User: The target is a VOC domain-containing protein from unclassified Candidatus Omnitrophota, possibly just one domain of it.

Target sequence: MRFGHVAITVSDLERSELFYEHVFGFLRIDKIRDKEFTISIMKKDGIVLELFSALNSLSFPGYRKNLETDLRTCGVKHFAFSVDDIEKEYNRLKDKGVEFLTGIKSLNAKTRYFFIRDPDGIFIEIVQDNE

Starting nanobody, numbered sequentially along the chain: QVQLVESGGGLVQAGGSLRLSCAASGSISGFNIMGWYRQAPGKERELVAAISRGGDANYADSVKGRFTISRDNAKNTVYLQMNSLKPEDTAVYYCNFLRIYVKSGGLNLDAYWGKGTPVTVSS

In silico complex, binder last:
Amino acid sequence: MRFGHVAITVSDLERSELFYEHVFGFLRIDKIRDKEFTISIMKKDGIVLELFSALNSLSFPGYRKNLETDLRTCGVKHFAFSVDDIEKEYNRLKDKGVEFLTGIKSLNAKTRYFFIRDPDGIFIEIVQDNE
Amino acid sequence: QVQLVESGGGLVQAGGSLRLSCAASGSISGFNIMGWYRQAPGKERELVAAISRGGDANYADSVKGRFTISRDNAKNTVYLQMNSLKPEDTAVYYCNFLRIYVKSGGLNLDAYWGKGTPVTVSS
């Protein structure tokens, strides 16, 4: 068994495709259409991200747009990308104009991280874990 | 408004090379990302390559090692050097420029597209 995918609902499918393609190098490998949903299957290095676009989608709730209140909310929190060089990744993402929630912080002696938002305000963690 | 003008497409034999260029006209600048997509008949449009303002580039697996993207920030121009062309590279190539910025506490992404330049690779 291996991890299969994370799925997110987005308010503007083309915008989110462009974001994940250009910012993280995902490639759309499939697009599934039915009358209620369009789903873009995005892939990078064995990681699968599913982008759901729903007719009349509901707004991302305000209490999930703040990291502290989101962390206190039961359910799935965020997803993360592990990187080898967090300073390099921070600068790369800054060059691309993404929205940073935090600077680089330490969780413990071995783990450093920061958070960004995607176009819908979904939190993405970037983590360097020096095990 | 921004208009993107592609050039450099055409007919080439397999194994040949082409260099595409795309320039933005108008008063808008500050494009975080410039890139190239392609669409073959009956296929979905796919990312070929993209490059950030600082020069960080990424490529589709199908073109890695054969295509090179570069940009001139002063001229708001992106280039795609396409070497070792194959018949499966035949498509209409579109340039795509993105402005990504934060406004009113949210991320905004403005996408601009060229009209496309056809590339045909004959065997």

Expert: Every structure and effect here is computed, from comparisons of predicted interfaces, and none is measured.

User: What happens on changing the binder's leucine 107 to tryptophan?

Expert: Predicted binding is weaker. Leu107, in CDR3, rests against the target's Phe19, Val98, Glu99 and Pro119, and its backbone hydrogen-bonds to Glu99. With tryptophan, the binder cannot be placed reliably, perhaps because the large ring overfills this mostly nonpolar patch. The starting design remains the current lead.

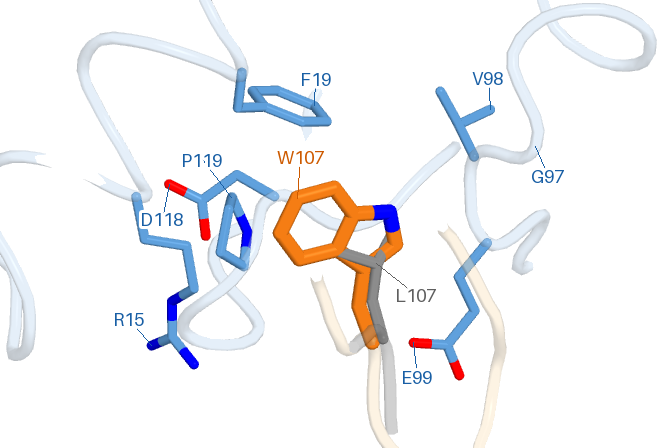
Leucine 107 to tryptophan near the target's Phe19, Val98 and Pro119, with the old side chain gray, the new one orange and target residues blue. Each close-up shows one of several predicted models, with close polar atoms joined by dashes; the text follows the consensus of the predictions, so the two can differ.

User: What about isoleucine 100 to histidine?

Expert: Predicted binding is much weaker, so the edit is dropped. Ile100, also in CDR3, lies against Gly97 in a target loop. The histidine design has no dependable pose; a rigid ring may fit poorly so close to the target's backbone.

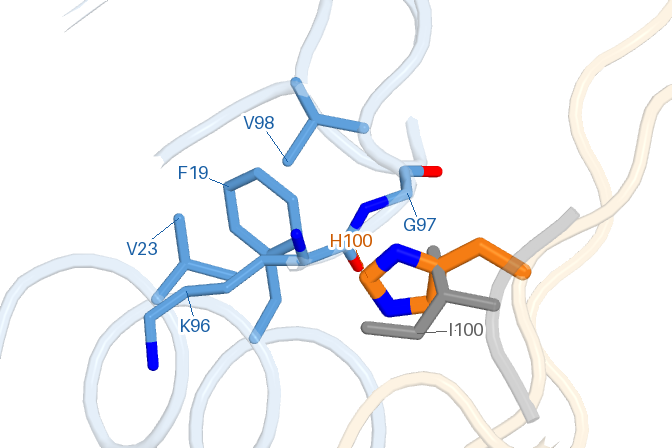
Isoleucine 100 to histidine, with the target's Lys96, Gly97 and Val98.

User: And asparagine 58 to tyrosine with tyrosine 101 to leucine?

Expert: The pair makes predicted binding far weaker and is discarded. Asn58 in CDR2 only grazes the target's Glu21, His22 and Lys96, as Tyr101 in CDR3 does Gly97. The new arrangement is uncertain, and such light contacts don't explain the loss.

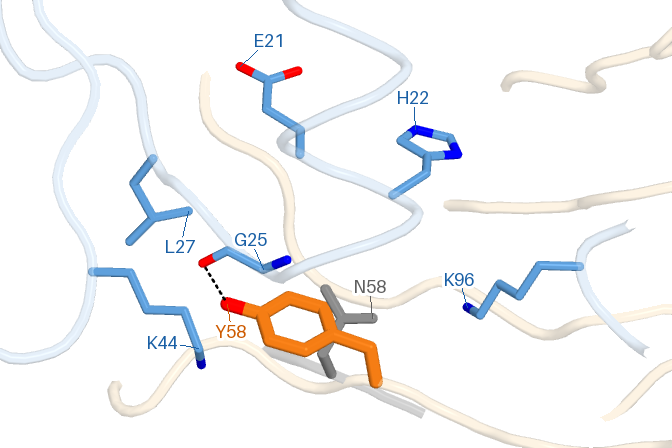
Asparagine 58 to tyrosine, near the target's Glu21, His22 and Lys96.

User: How does glycine 55 to aspartate fare with leucine 109 to methionine?

Expert: Predicted binding is about the same, and the current lead stays. In CDR3, Met109 covers the target's Arg15 and Phe19 as leucine does, suggesting room for another nonpolar chain. In CDR2, Asp55 gives up glycine's faint contact with the target's Asp95, and the binder's Ser52 and Gly54 lose their hydrogen bonds to that residue.

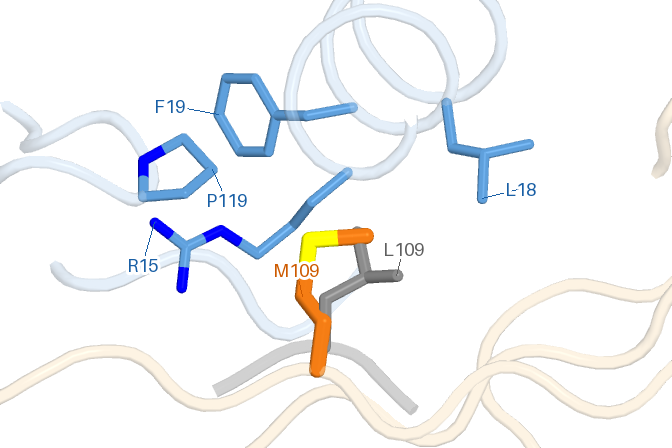
Leucine 109 to methionine, beside the target's Arg15 and Phe19.

User: What does glycine 35 to glutamate do?

Expert: It leaves predicted binding much weaker and is not kept. Gly35, in CDR1, has no consistent target contact, and the glutamate design finds no reliable pose. Contacts offer no explanation, though glycine's lack of a side chain may leave space that the interface needs.

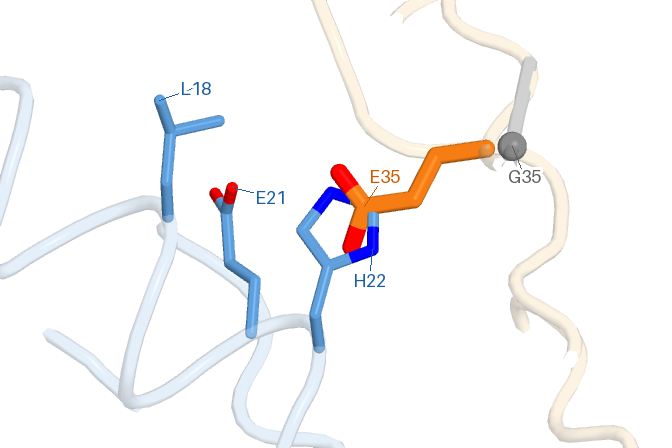
Glycine 35 to glutamate, laid onto the earlier design's pose, with the target's Leu18, Glu21 and His22.

User: Suppose we combine valine 102 to alanine with leucine 107 to tryptophan?

Expert: Predicted binding is weaker, and neither edit is retained. In the current lead, both CDR3 residues lean on the target's Glu99; this design has no trustworthy placement. Trp107 is already unfavorable alone, so alanine's part is unclear, beyond failing to rescue it.

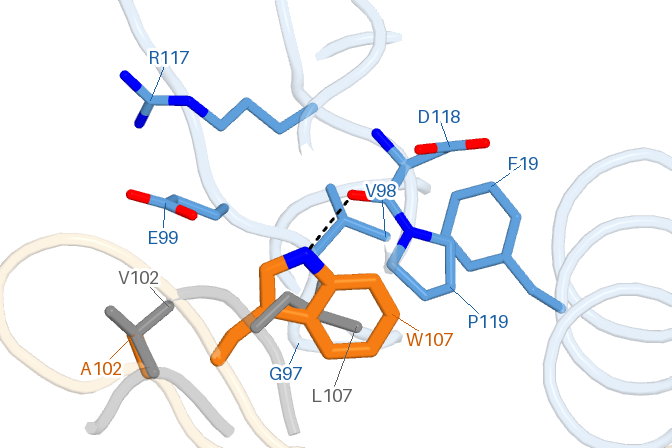
Valine 102 to alanine and leucine 107 to tryptophan, near the target's Phe19, Glu99 and Pro119.

User: What about glycine 55 to arginine plus asparagine 96 to tyrosine?

Expert: This design has weaker predicted binding and is set aside. Gly55 just brushes the target's Asp95, while Asn96 in CDR3 hydrogen-bonds to the target's His22. The edited binder's position is uncertain. Tyrosine may be too long for that close polar contact, but arginine could also be responsible.

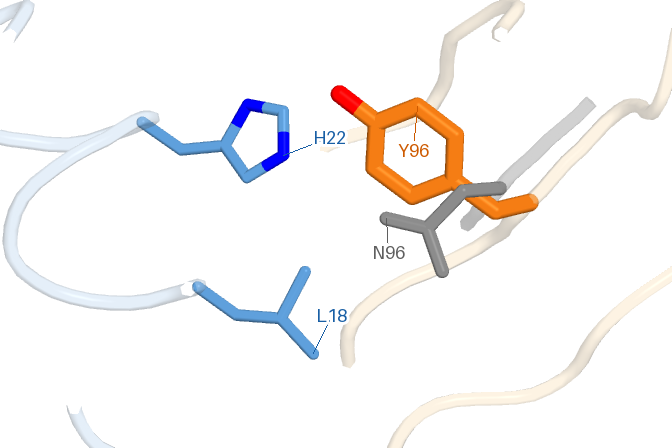
Asparagine 96 to tyrosine, with the target's Leu18 and His22.

User: And serine 52 to asparagine with glycine 54 to tyrosine?

Expert: Predicted binding becomes far weaker, so the current lead stands. Ser52 and the backbone of Gly54 hydrogen-bond to the target's helical Asp95, and Ser52 also touches Lys96. No convincing pose emerges after the edits. This CDR2 turn may need small residues to approach the helix, though the two effects can't be separated.

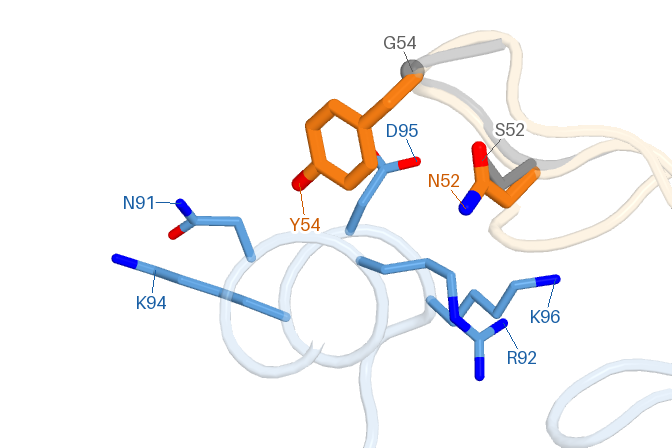
Serine 52 to asparagine and glycine 54 to tyrosine, laid onto the earlier design's pose, near the target's Asp95 and Lys96.

User: How about isoleucine 100 to threonine?

Expert: Predicted binding is essentially unchanged, and isoleucine stays. Thr100 trades packing on the target's Gly97 for a hydrogen bond to the backbone of Lys96, while the binder's Leu107 stops packing on the target's Glu99. The gain and losses may cancel.

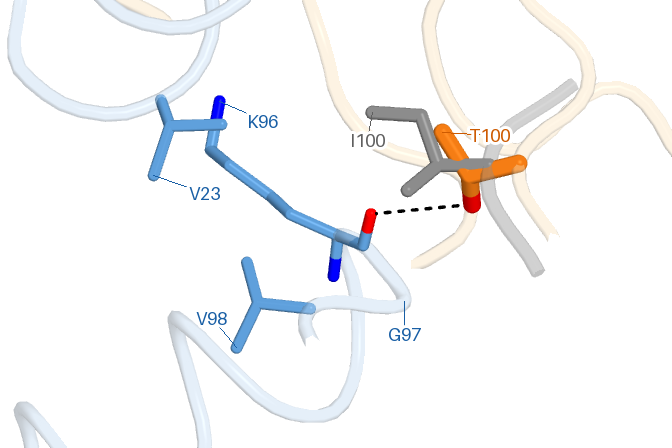
Isoleucine 100 to threonine, beside the target's Lys96 and Gly97.

User: What comes of alanine 111 to leucine?

Expert: Much weaker predicted binding, so it is not adopted. Ala111 in CDR3 makes only glancing contact with the target's Leu18, and the leucine design cannot be positioned with confidence. A light contact evidently need not mean spare room; leucine may crowd the helix or reshape CDR3.

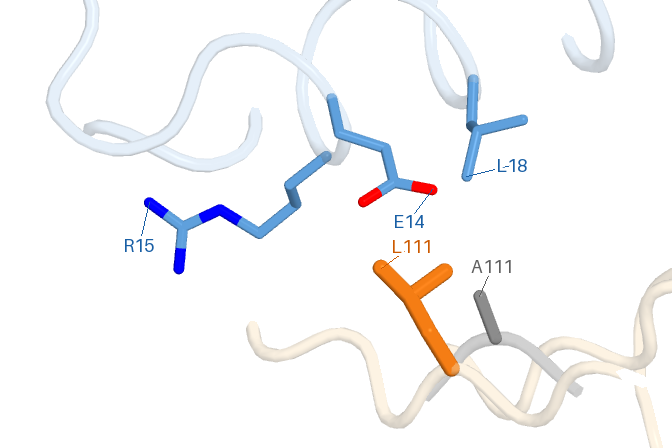
Alanine 111 to leucine, near the target's Glu14, Arg15 and Leu18.

User: What about methionine 34 to arginine with isoleucine 100 to serine?

Expert: Predicted binding is stronger, and this design becomes the current lead. Ser100 still touches the target's Gly97 and adds a hydrogen bond to its backbone. Position 34, in CDR1, has no lasting target contact before or after.

Elsewhere, the binder's Arg45 gains a salt bridge to Glu17, its Asp56 meets Lys96, and its Asn58 hydrogen-bonds to the backbone of His22, while its Glu44 loses a salt bridge to Arg28. This suggests a small shift in seating, which can't be credited to either edit alone.

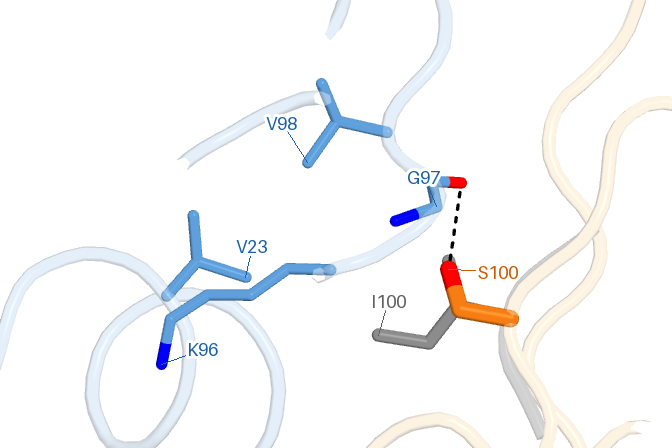
Isoleucine 100 to serine, with the target's Lys96, Gly97 and Val98.

User: And valine 102 to leucine with leucine 109 to isoleucine?

Expert: Together they give far weaker predicted binding, and the current lead is unchanged. There, Val102 sits against the target's Glu99, and Leu109 against Arg15 and Phe19. Both edits keep nonpolar chemistry, yet the pose becomes unreliable. Shape may matter, but this pair doesn't reveal at which position.

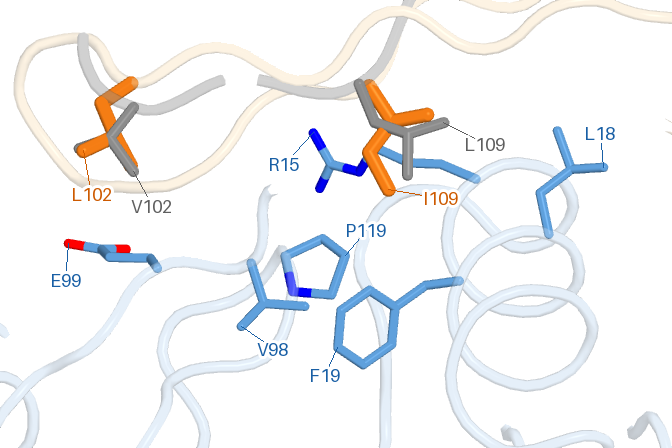
Valine 102 to leucine and leucine 109 to isoleucine, near the target's Arg15, Phe19 and Glu99.

User: What does glycine 55 to aspartate do alone?

Expert: Predicted binding is weaker, so glycine stays. Asp55 again loses the light touch on the target's Asp95, and the binder's Ser52 again loses its hydrogen bond there. The binder's Asn32 gains a hydrogen bond to the backbone of Lys96, while its Arg45 leaves both Glu17 and the like-charged Arg28. Aspartate may repel Asp95 or strain the turn, a cost that could be masked in the earlier design with Met109.

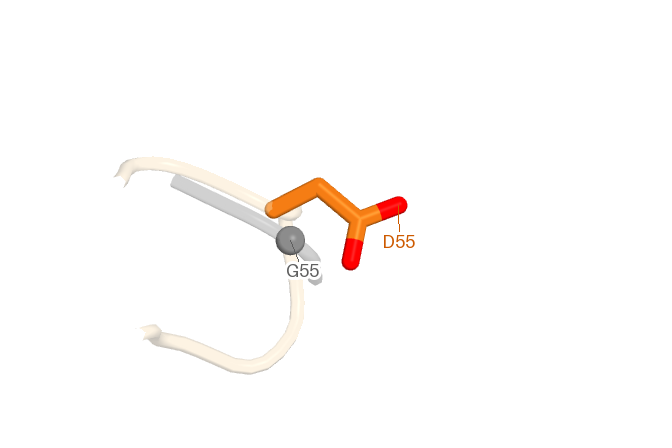
Glycine 55 to aspartate, with no target residue close enough to be drawn.

User: How does isoleucine 33 to asparagine turn out?

Expert: Predicted binding is much stronger, making this the current lead. Asn33, in CDR1, keeps isoleucine's packing against the target's His22 and Lys96 and adds a hydrogen bond to the backbone of Lys96. A similarly sized side chain with an amide plausibly suits the exposed backbone at this helix end.

The binder's Asn32 also reaches Gly97, and its Asp56 gains a backbone hydrogen bond with Lys96. Meanwhile its Ser100 loses the hydrogen bond to Gly97, and its Arg45 parts from Glu17 and Arg28.

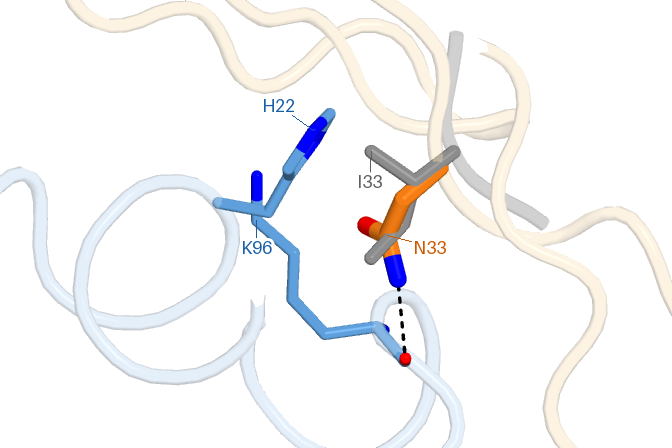
Isoleucine 33 to asparagine, with the target's His22 and Lys96.

User: What about serine 100 to isoleucine with leucine 109 to isoleucine?

Expert: This design has stronger predicted binding and takes over as the current lead. Ser100 by now only skims the target's Lys96 and Gly97, whereas Ile100 packs on Gly97. Ile109 keeps the target's Arg15 and Phe19 but gives up Pro119, and the binder's Leu107 gains Val98. The binder's Asn32 loses its packing on Lys96 and Gly97, and its Asp56 loses the backbone hydrogen bond.

Neither edit is isolated. Still, Ile109 is tolerated here, which points to Leu102, or the combination, as the earlier problem.

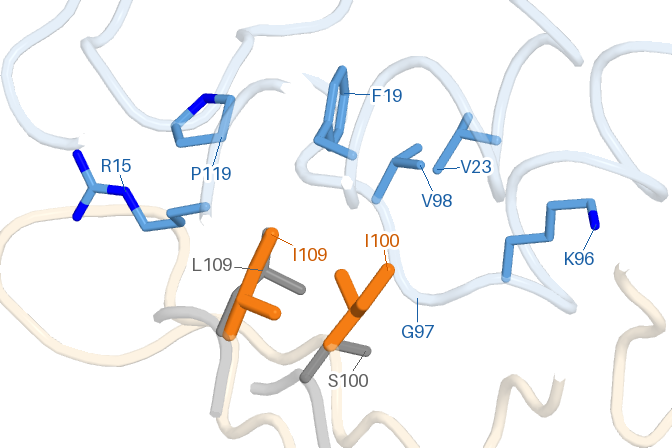
Serine 100 to isoleucine and leucine 109 to isoleucine, near the target's Arg15, Phe19 and Gly97.

User: And isoleucine 100 to leucine?

Expert: There is little change in predicted binding, so isoleucine is kept. Leu100 retains the target's Gly97 and also reaches Phe19, while the binder's Asn32 returns to Lys96. Extra contact alone doesn't guarantee a gain.

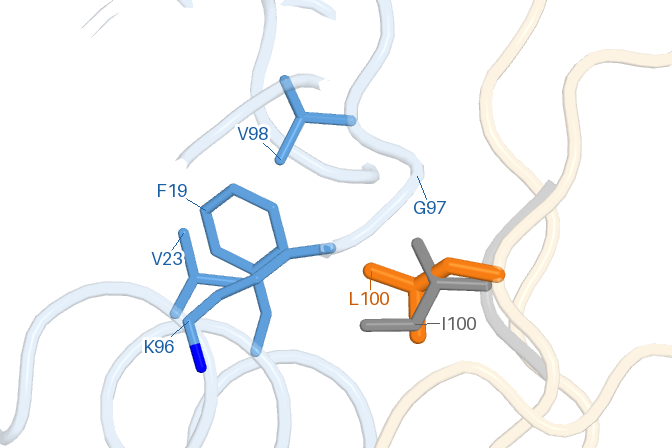
Isoleucine 100 to leucine, beside the target's Phe19 and Gly97.

User: What happens with glycine 35 to lysine and arginine 53 to lysine?

Expert: Predicted binding is far weaker, and both are dropped. Gly35 lightly touches the target's His22, as Arg53 in CDR2 does Asp95, and the new design has no settled pose. Since glutamate at 35 also fares poorly, size there is a likelier cause than the sign of the charge, though Lys53 may contribute.

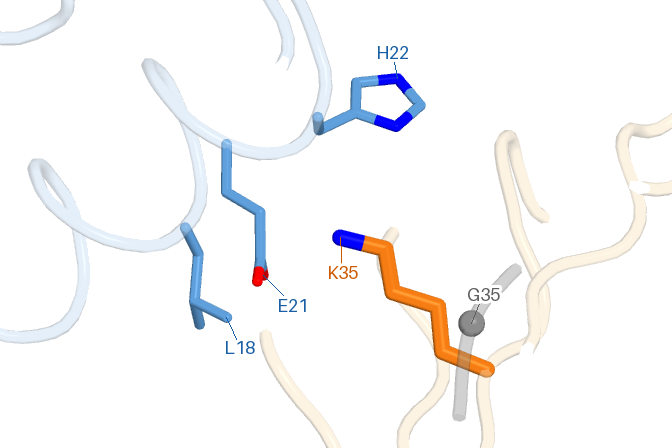
Glycine 35 to lysine, near the target's Leu18, Glu21 and His22.

User: How about asparagine 96 to serine?

Expert: Predicted binding stays about level, and the current lead holds. The shorter Ser96 hardly reaches the target's His22, losing asparagine's hydrogen bond. The binder's Asn33 and Asn58 also lose contacts with His22, and its Trp113 loses a hydrogen bond to Glu14. The contacts don't explain why this costs so little.

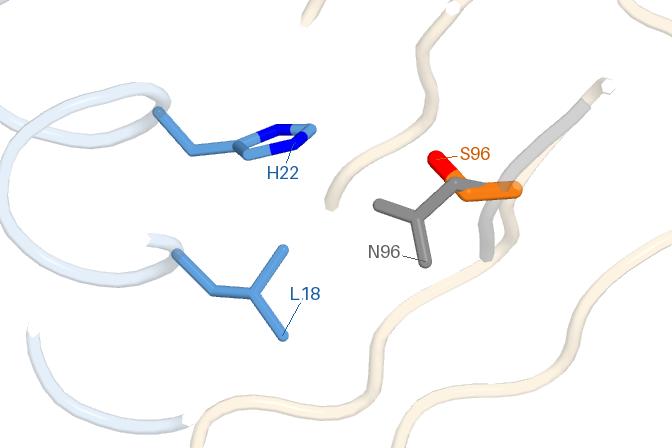
Asparagine 96 to serine, with the target's Leu18 and His22.

User: Which design is best overall?

Expert: The current lead, with a confidently modelled interface and much stronger predicted binding than the start. It carries isoleucine 33 to asparagine, methionine 34 to arginine and leucine 109 to isoleucine, with position 100 back at its original isoleucine.

Final sequence: QVQLVESGGGLVQAGGSLRLSCAASGSISGFNNRGWYRQAPGKERELVAAISRGGDANYADSVKGRFTISRDNAKNTVYLQMNSLKPEDTAVYYCNFLRIYVKSGGLNIDAYWGKGTPVTVSS

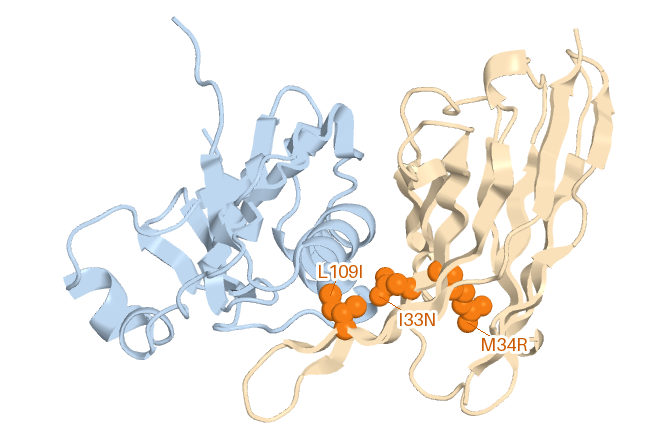
The whole final complex, with the target pale blue, the binder pale orange and side chains that differ from the start as orange spheres.

User: So what does this target want from a binder?

Expert: The predictions favor compact polar residues around the target's His22, Asp95 and Lys96. The clearest gain is the binder's Asn33, which packs there and hydrogen-bonds to backbone. Its Ser52 and Gly54 hold Asp95, and its Asp56 pairs with Arg92 and Lys96. At binder position 96, asparagine or serine serves.

In CDR3, they favor medium nonpolar side chains: Leu107 on the target's Phe19, Val98 and Pro119, Ile109 on Arg15 and Phe19, Val102 on Glu99, and Leu98 on Leu18 and His22. Position 100 accepts isoleucine, leucine or a small hydroxyl-bearing residue. The framework contributes through Tyr37 at the target's Glu21 and His22, Leu47 at Leu27, Glu44 at Arg33, and Arg45 and Trp113 at Glu14, although no edit tests these.

The predictions mostly disfavor added bulk in the binder: tryptophan at 107, histidine at 100, leucine at 111 and long charged residues at 35. They also favor keeping the small residues at 52, 54 and 55, and avoiding an acid at 55, near the target's Asp95.